A phenylalanine on a loop near the N-terminus is the most distinctive residue of this site on the target, an anti-anti-sigma factor from Amycolatopsis. The starting design, a 93-residue minibinder, gathers side chains from its first two helices around that ring and lays helix 2 across a largely nonpolar, helical surface.

Target sequence: MVRFRPETRPRAEGANLVSDEPRTPLTERLLDLAVEYRSGMSVIHAAGEIDLSTAPRLAETLAEQPGTVVLDLTAVAFLSAAGVQAMLEVRGRGRELRLVAPRSCRANRVLDLTGLTSVLPRYESVCEAVAP

Starting design: SQKEALKEAFARLLLEVAEELPLTDEAYKLMEIIWVRFKFFVEHGEFGQPESAARDFQRAMVDKNPDFTEEHKEKLRRRVEEAIAKLPELTGQ

Folding the sequences together gives this model.
């Protein structure tokens, strides 16, 4: 009945996707990550779905960036707990992560409802996120 | 450990809420995110304001969710306070 079990829910929701084949080609099509450098910061533009299968790619990309990282979620269609964990791990390693999530985007609703903006600052645009 | 006891108490709270309220699949996914956020705060020592965590949880799950009545919101706040109160050795930090 209850589906939420913190210590027993490692990937239960993701099991509905039921593929034990190599997921690398599919996960690359489901999530696009483009990195640029602006104002001395790494800016990662994410598009598509950040879920259990794609979150490892997001985590790896975030870990590769030096210093303060800006993650642009404007074109993210889906943001799961696995993606949030990847984002929080940046902060947990003592690094600053800034989120771009305009009020109109889908990711903003998730950030607002879960209180994540109290931990990860949110900006309306990349220009604002890279400003001093 | 103290951190594990606090995480277990909060997980139990979330399960009790899920059993008492008619949660949608989207609400369950939001609960998973709140759980991840809570674990992060516990591990990094940011759980010293139980009322703030209780407010964030209530806001995330109830204030903007049409499935919750004012009675459910009040019950949720009380359950969060009860769970925190059951960890006196952890809240004495």
């Amino acid at each position: 009945m209850v589906r939420f079990r913190p210590e027993t829910r490692p990937r239960a929701e993701g099991a509905n996707l039921v593929s034990d084949e190599p997921r690398t080609p599919l996960t690359e099509r489901l999530l696009d990550l483009a990195v640029e450098y602006r104002s001395g910061m790494s800016v990662i533009h994410a598009a598509g779905e950040i879920d259990l299968s794609t979150a490892p790619r997001l985590a790896e990309t975030l870990a590769e960036q030096p210093g303060t990282v800006v993650l642009d979620l404007t074109a993210v269609a889906f943001l799961s707990a696995a993606g949030v964990q990847a984002m929080l791990e940046v902060r947990g390693r003592g690094r600053e992560l800034r989120l771009v999530a305009p009020r109109s985007c889908r990711a903003n609703r998730v950030l607002d409802l879960t209180g994540l903006t109290s931990v990860l600052p949110r900006y309306e645009s990349v220009c604002e996120a890279v400003a001093p | 450990s103290q951190k594990e006891a606090l995480k277990e108490a909060f997980a139990r709270l979330l399960l009790e809420v899920a059993e008492e309220l008619p949660l949608t699949d989207e609400a369950y996914k939001l609960m998973e995110i709140i759980w991840v956020r809570f674990k992060f705060f516990v591990e990094h020592g940011e759980f010293g304001q139980p009322e703030s965590a209780a407010r964030d949880f209530q806001r995330a799950m109830v204030d903007k969710n049409p499935d919750f009545t004012e009675e459910h919101k009040e019950k949720l706040r009380r359950r969060v306070e009860e769970a925190i109160a059951k960890l006196p050795e952890l809240t004495g930090q």

All structures and effects described here come from a model's prediction and assessment of the interface, and none has been confirmed by experiment. Every mutation is in the binder.

## Mutant 1: Ala11 and Ile33

With tryptophan in place of Ala11 and tyrosine in place of Ile33, the binder is predicted to bind far worse than the start. Ala11 has no lasting contact, whereas Ile33 nestles against target Ser80, Ala81, Val84 and Thr114. Tyrosine may be too bulky there, but the model cannot place this mutant reliably, and either mutation could be responsible.

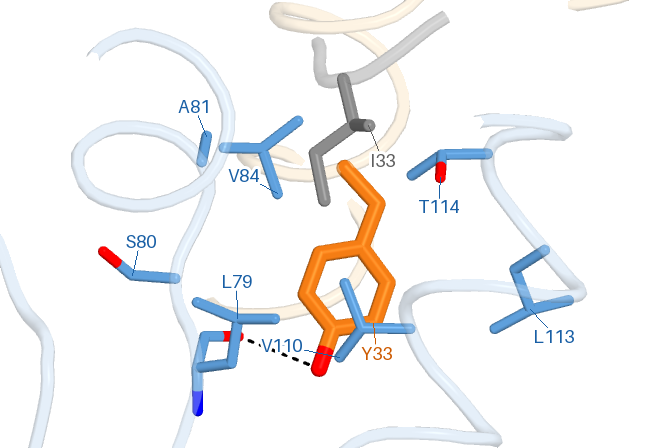
Tyrosine (orange) in place of Ile33 (gray), with target Leu79, Ser80, Ala81, Val84, Val110, Leu113 and Thr114 in blue. Only one of the repeated predictions is pictured each time, with dashes for its possible hydrogen bonds; the text goes by what most predictions agree on, which may be fewer bonds.

## Mutant 2: Lys73

Arginine in place of Lys73 has a neutral predicted effect. Neither side chain reaches the target from helix 4, and the start remains the best design so far.

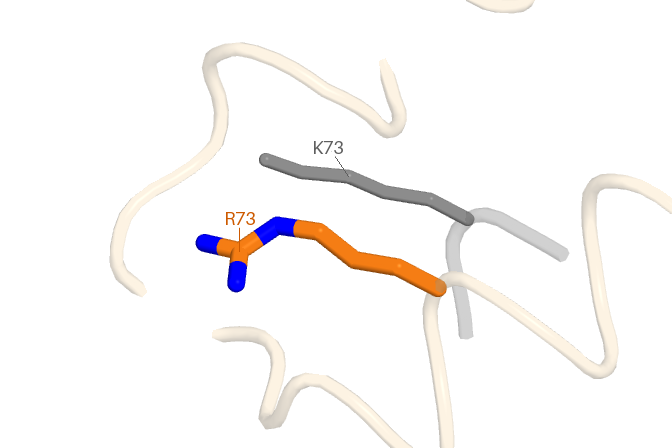
Arginine in place of Lys73, overlaid, with no target residue nearby.

## Mutant 3: Met31

Isoleucine in place of Met31 leaves predicted binding about the same. Methionine's contact with target Phe4 disappears, the binder shifts, and its Arg37 leaves target Leu116. These contacts seem dispensable, but the mutation is not kept.

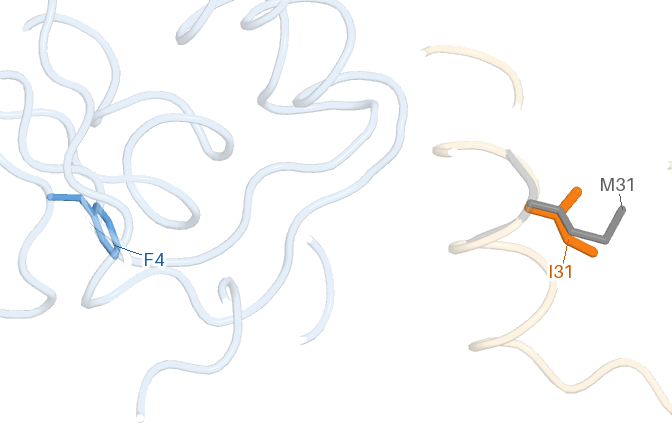
Isoleucine in place of Met31, with target Phe4.

## Mutant 4: Lys29

With asparagine in place of Lys29, the binder is predicted to bind better. This helix 2 position still rests on target Phe78 and now forms a hydrogen bond with the backbone of target Leu79, suggesting that a short amide suits the loop's edge. Binder Tyr28 and Ile33 also gain target Pro6 and Leu116, respectively. This becomes the best design so far.

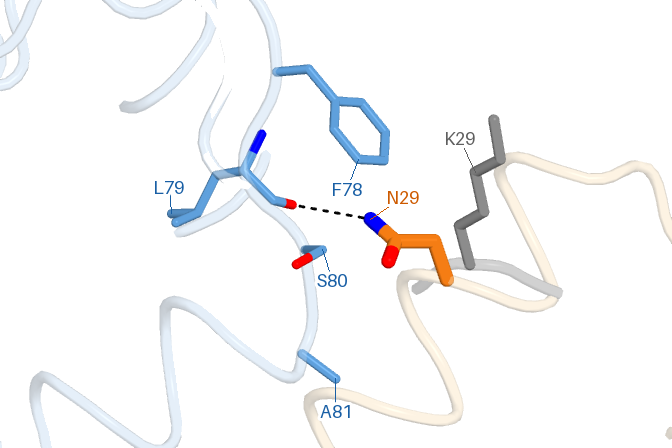
Asparagine in place of Lys29, with target Phe78, Leu79, Ser80 and Ala81.

## Mutant 5: Asp63

Alanine in place of Asp63 makes the design far more likely to bind, by the model. Aspartate makes no stable contact from helix 3, while alanine touches target Leu113, which probably prefers a methyl group to a charge. Binder Asp25 and Tyr28 also engage target Arg5. The gain comes even though target Arg109 loses its salt bridge to binder Glu26 and now lies near the positive binder Lys64. Ala63 is carried forward.

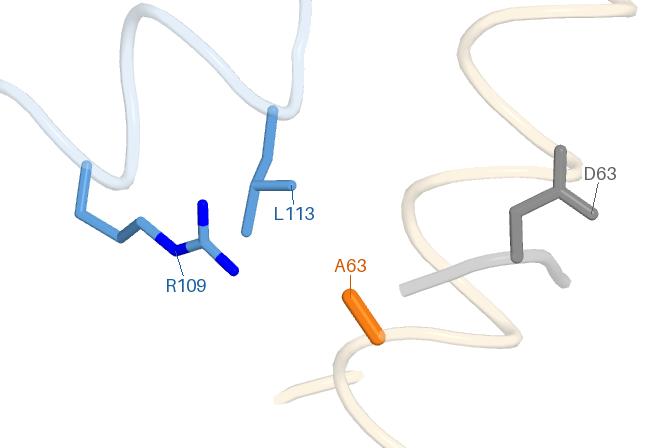
Alanine in place of Asp63, overlaid, with target Arg109 and Leu113.

## Mutant 6: Leu14 and Tyr28

For histidine in place of Leu14 with serine in place of Tyr28, the predicted effect is strongly negative. Leucine lies against target Phe4, and tyrosine spans target Phe4, Arg5 and Pro6. Neither replacement holds a contact, and binder Leu15 and Met31 also let go of Phe4. Uncovering that ring is a likely cause, though the two mutations cannot be separated. Both are dropped.

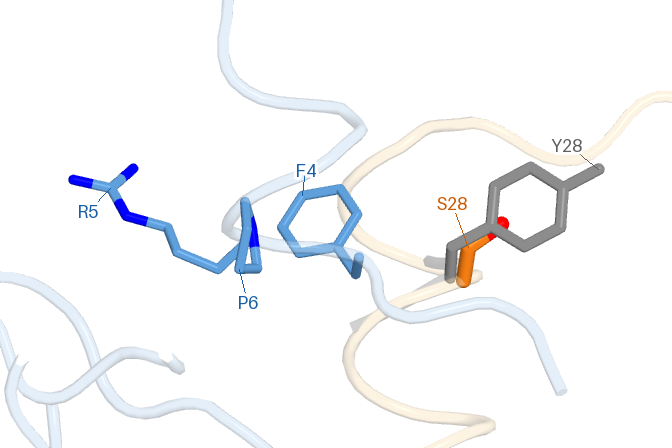
Serine in place of Tyr28, with target Phe4, Arg5 and Pro6.

## Mutant 7: Phe41

The mutant with histidine in place of Phe41 is predicted to bind about as well as the best design so far. Histidine touches target Val119, which phenylalanine does not consistently reach in that design, while binder Val36 loses target Val84. Phe41 stays.

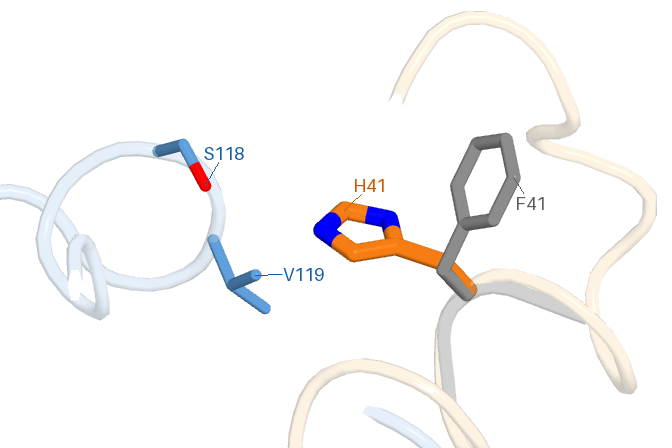
Histidine in place of Phe41, with target Ser118 and Val119.

## Mutant 8: Arg37

Glutamate in place of Arg37 makes the design far less likely to bind, by the model. Arginine forms a hydrogen bond with the backbone of target Thr114 and leans on target Leu116. Glutamate still touches both and has its own hydrogen bond to Thr114, but the binder moves, and its Asp25 and Tyr28 lose target Arg5. A carboxylate cannot donate to a backbone carbonyl as arginine can, which may explain the shift. Arg37 is retained.

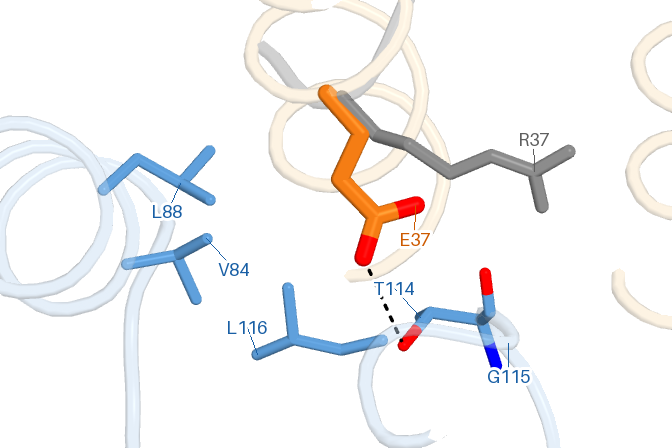
Glutamate in place of Arg37, overlaid, with target Val84, Leu88, Thr114, Gly115 and Leu116.

## Mutant 9: Leu14 and Asp56

Arginine in place of Leu14 and glutamate in place of Asp56 together have a negative predicted effect. Either acid only grazes target Leu113, Thr114 and Gly115, whereas binder positions 14 and 15 both lose target Phe4. That points to the missing leucine without isolating it. Neither mutation is kept.

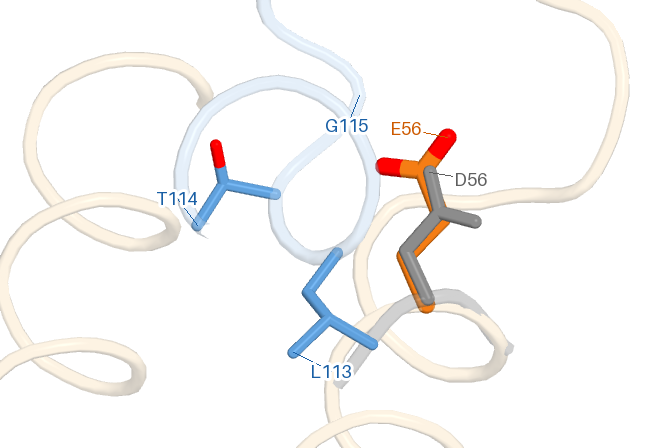
Glutamate in place of Asp56, with target Leu113, Thr114 and Gly115.

## Mutant 10: Asp56

With histidine in place of Asp56, predicted binding is essentially unchanged. The ring sits more closely on target Thr114 and Gly115, but losses elsewhere, including binder His44 on target Gly92, may offset this. Asp56 stays.

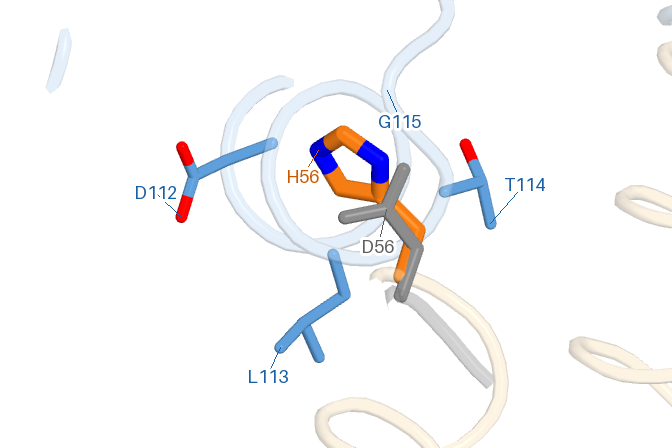
Histidine in place of Asp56, with target Asp112, Leu113, Thr114 and Gly115.

## Mutant 11: Lys64

Leucine in place of Lys64 gives a mutant that is predicted to bind worse. Like lysine, it touches target Leu113, and it removes a positive charge beside target Arg109, which pairs with binder Glu26 again. However, binder Ala63 loses Leu113, and binder Asp25 and Glu32 lose their salt bridges to target Arg5. The branched side chain may disturb how the binder sits, and it is not adopted.

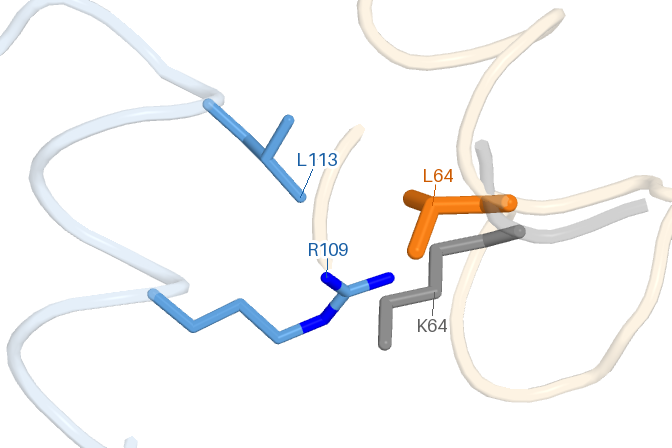
Leucine in place of Lys64, with target Arg109 and Leu113.

## Mutant 12: Phe47

For leucine in place of Phe47, the predicted effect is neutral. The ring's contacts with target Arg91 and Val119 go unreplaced, so they appear to contribute little. The best design so far stands.

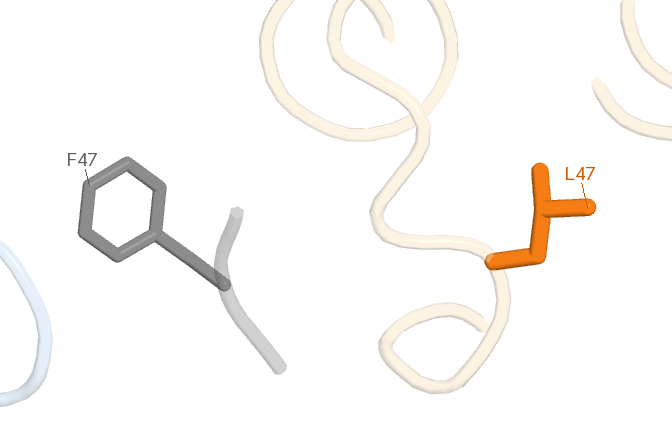
Leucine in place of Phe47, overlaid, with no target residue close enough to show.

## Mutant 13: Leu15

Aspartate in place of Leu15 leaves the design about as likely to bind, by the model. Leucine's contacts with target Val2 and Phe4 vanish, and binder Asp25 and Tyr28 part from target Arg5. The contacts do not explain why this costs so little. Leu15 remains.

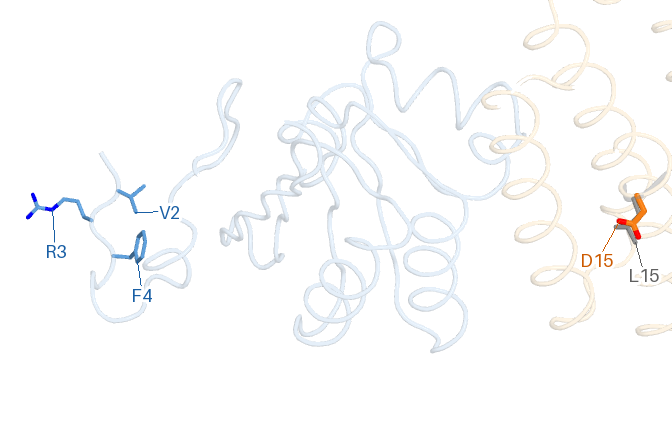
Aspartate in place of Leu15, with target Val2, Arg3 and Phe4.

## Mutant 14: Glu46

Asparagine in place of Glu46 makes no clear difference to predicted binding. This loop position gives up its salt bridge with target Arg91, perhaps cheaply because water competes for such charges. The mutation is set aside.

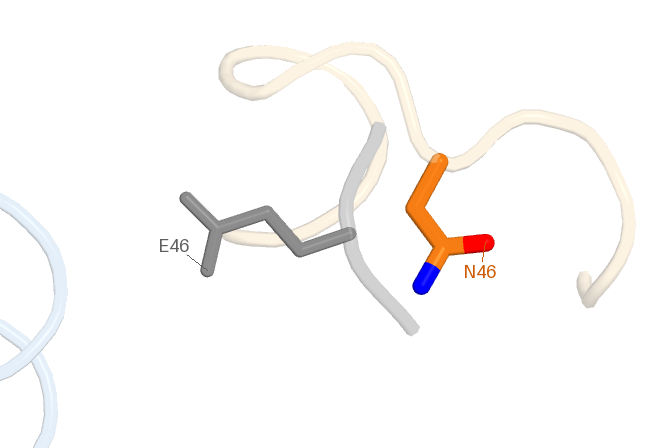
Asparagine in place of Glu46, overlaid, with no target residue close enough to show.

## Mutant 15: Asn29 and Glu32

With tyrosine in place of Asn29 and arginine in place of Glu32, the design is less likely to bind, by the model. Tyrosine keeps asparagine's contacts and adds packing against target Leu79 and Val110. Arginine trades glutamate's salt bridge to target Arg5 for contacts with target Pro6 and Glu7, including a backbone hydrogen bond. The new contacts may not repay the lost bridge, or the separation of binder Ala63 from target Leu113. Neither mutation is tested alone or kept.

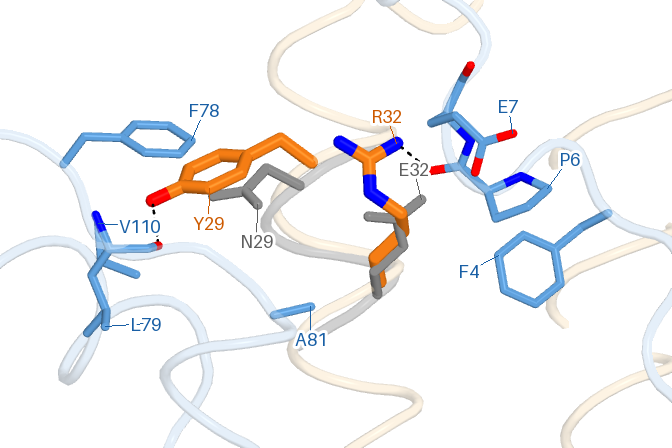
Tyrosine in place of Asn29 and arginine in place of Glu32, with target Phe4, Pro6, Glu7, Phe78, Leu79, Ala81 and Val110.

## Mutant 16: Pro50 and Lys64

Leucine in place of Pro50 and alanine in place of Lys64 have a positive predicted effect. Position 50 stays clear of the target, though replacing proline could steady helix 3. Alanine removes the like charge near target Arg109, which regains binder Glu26, and binder Ala60 reaches target Leu113. Leucine at 64 does the same, but here Ala63 keeps its contact and the target's Arg5 loses no bridge. Small size may therefore matter, although neither mutation can be credited alone. Both are carried forward.

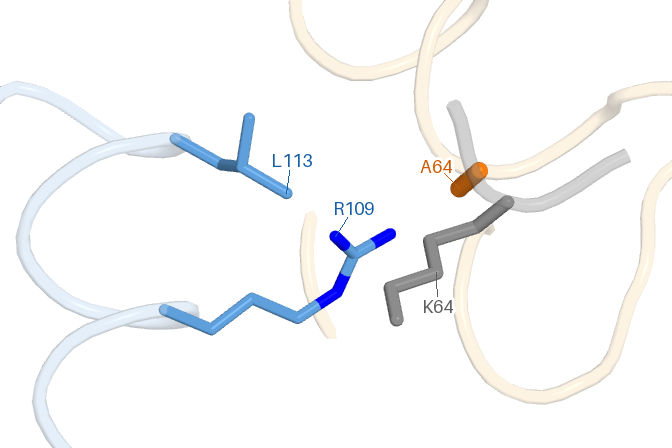
Alanine in place of Lys64, with target Arg109 and Leu113.

## Mutant 17: Leu15

With methionine in place of Leu15, the binder is predicted to bind about as well as before. Both nonpolar side chains cover target Val2 and Phe4, and leucine stays.

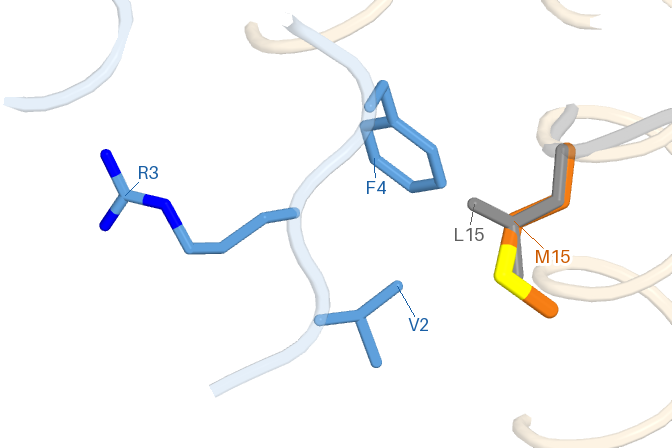
Methionine in place of Leu15, with target Val2, Arg3 and Phe4.

## Mutant 18: Arg59

Lysine in place of Arg59 has no appreciable predicted effect. Arginine's hydrogen bond to the backbone of target Asp112 gives way to a glancing contact, so that bond seems optional. Arg59 is retained.

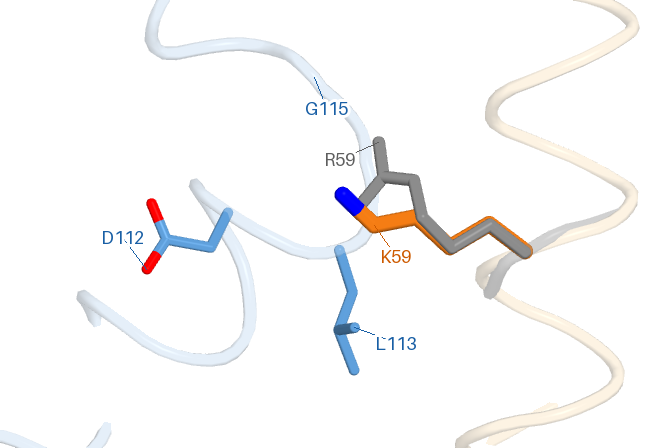
Lysine in place of Arg59, with target Asp112, Leu113 and Gly115.

## The final design and what the target favors

Mutant 16 is the best overall, with asparagine in place of Lys29, leucine in place of Pro50, and alanine in place of both Asp63 and Lys64. It is predicted to bind far better than the start, with a confidently modelled interface.

Final design: SQKEALKEAFARLLLEVAEELPLTDEAYNLMEIIWVRFKFFVEHGEFGQLESAARDFQRAMVAANPDFTEEHKEKLRRRVEEAIAKLPELTGQ

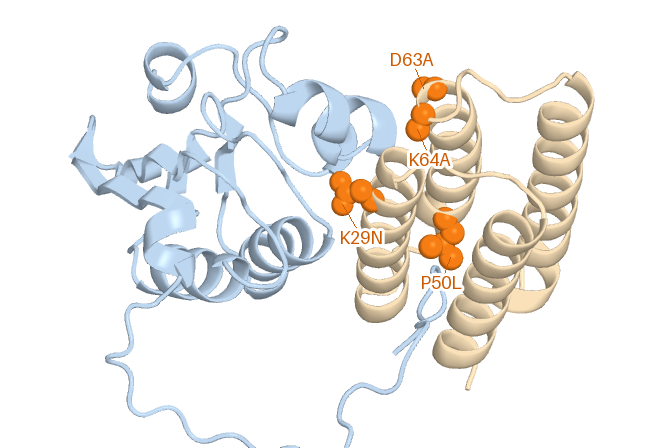
The final complex, with the target pale blue, the binder pale orange and side chains that differ from the start as orange spheres.

Along binder helix 2, the predictions favor asparagine at 29 and arginine at 37, hydrogen bonding to the backbones of target Leu79 and Thr114. On helix 3, they favor alanine at 63 against target Leu113. Evidence from paired mutations also supports a small, neutral residue at 64, isoleucine at 33, and leucine at 14 with tyrosine at 28 around target Phe4. Binder positions 15, 31, 41, 46, 47, 56, 59 and 73 tolerate the single replacements tried.

The predictions disfavor glutamate at 37, aspartate at 63 and leucine at 64. Less certainly, they argue against polar replacements at 14 and 28, a bulky ring at 33, and tyrosine at 29 combined with arginine at 32.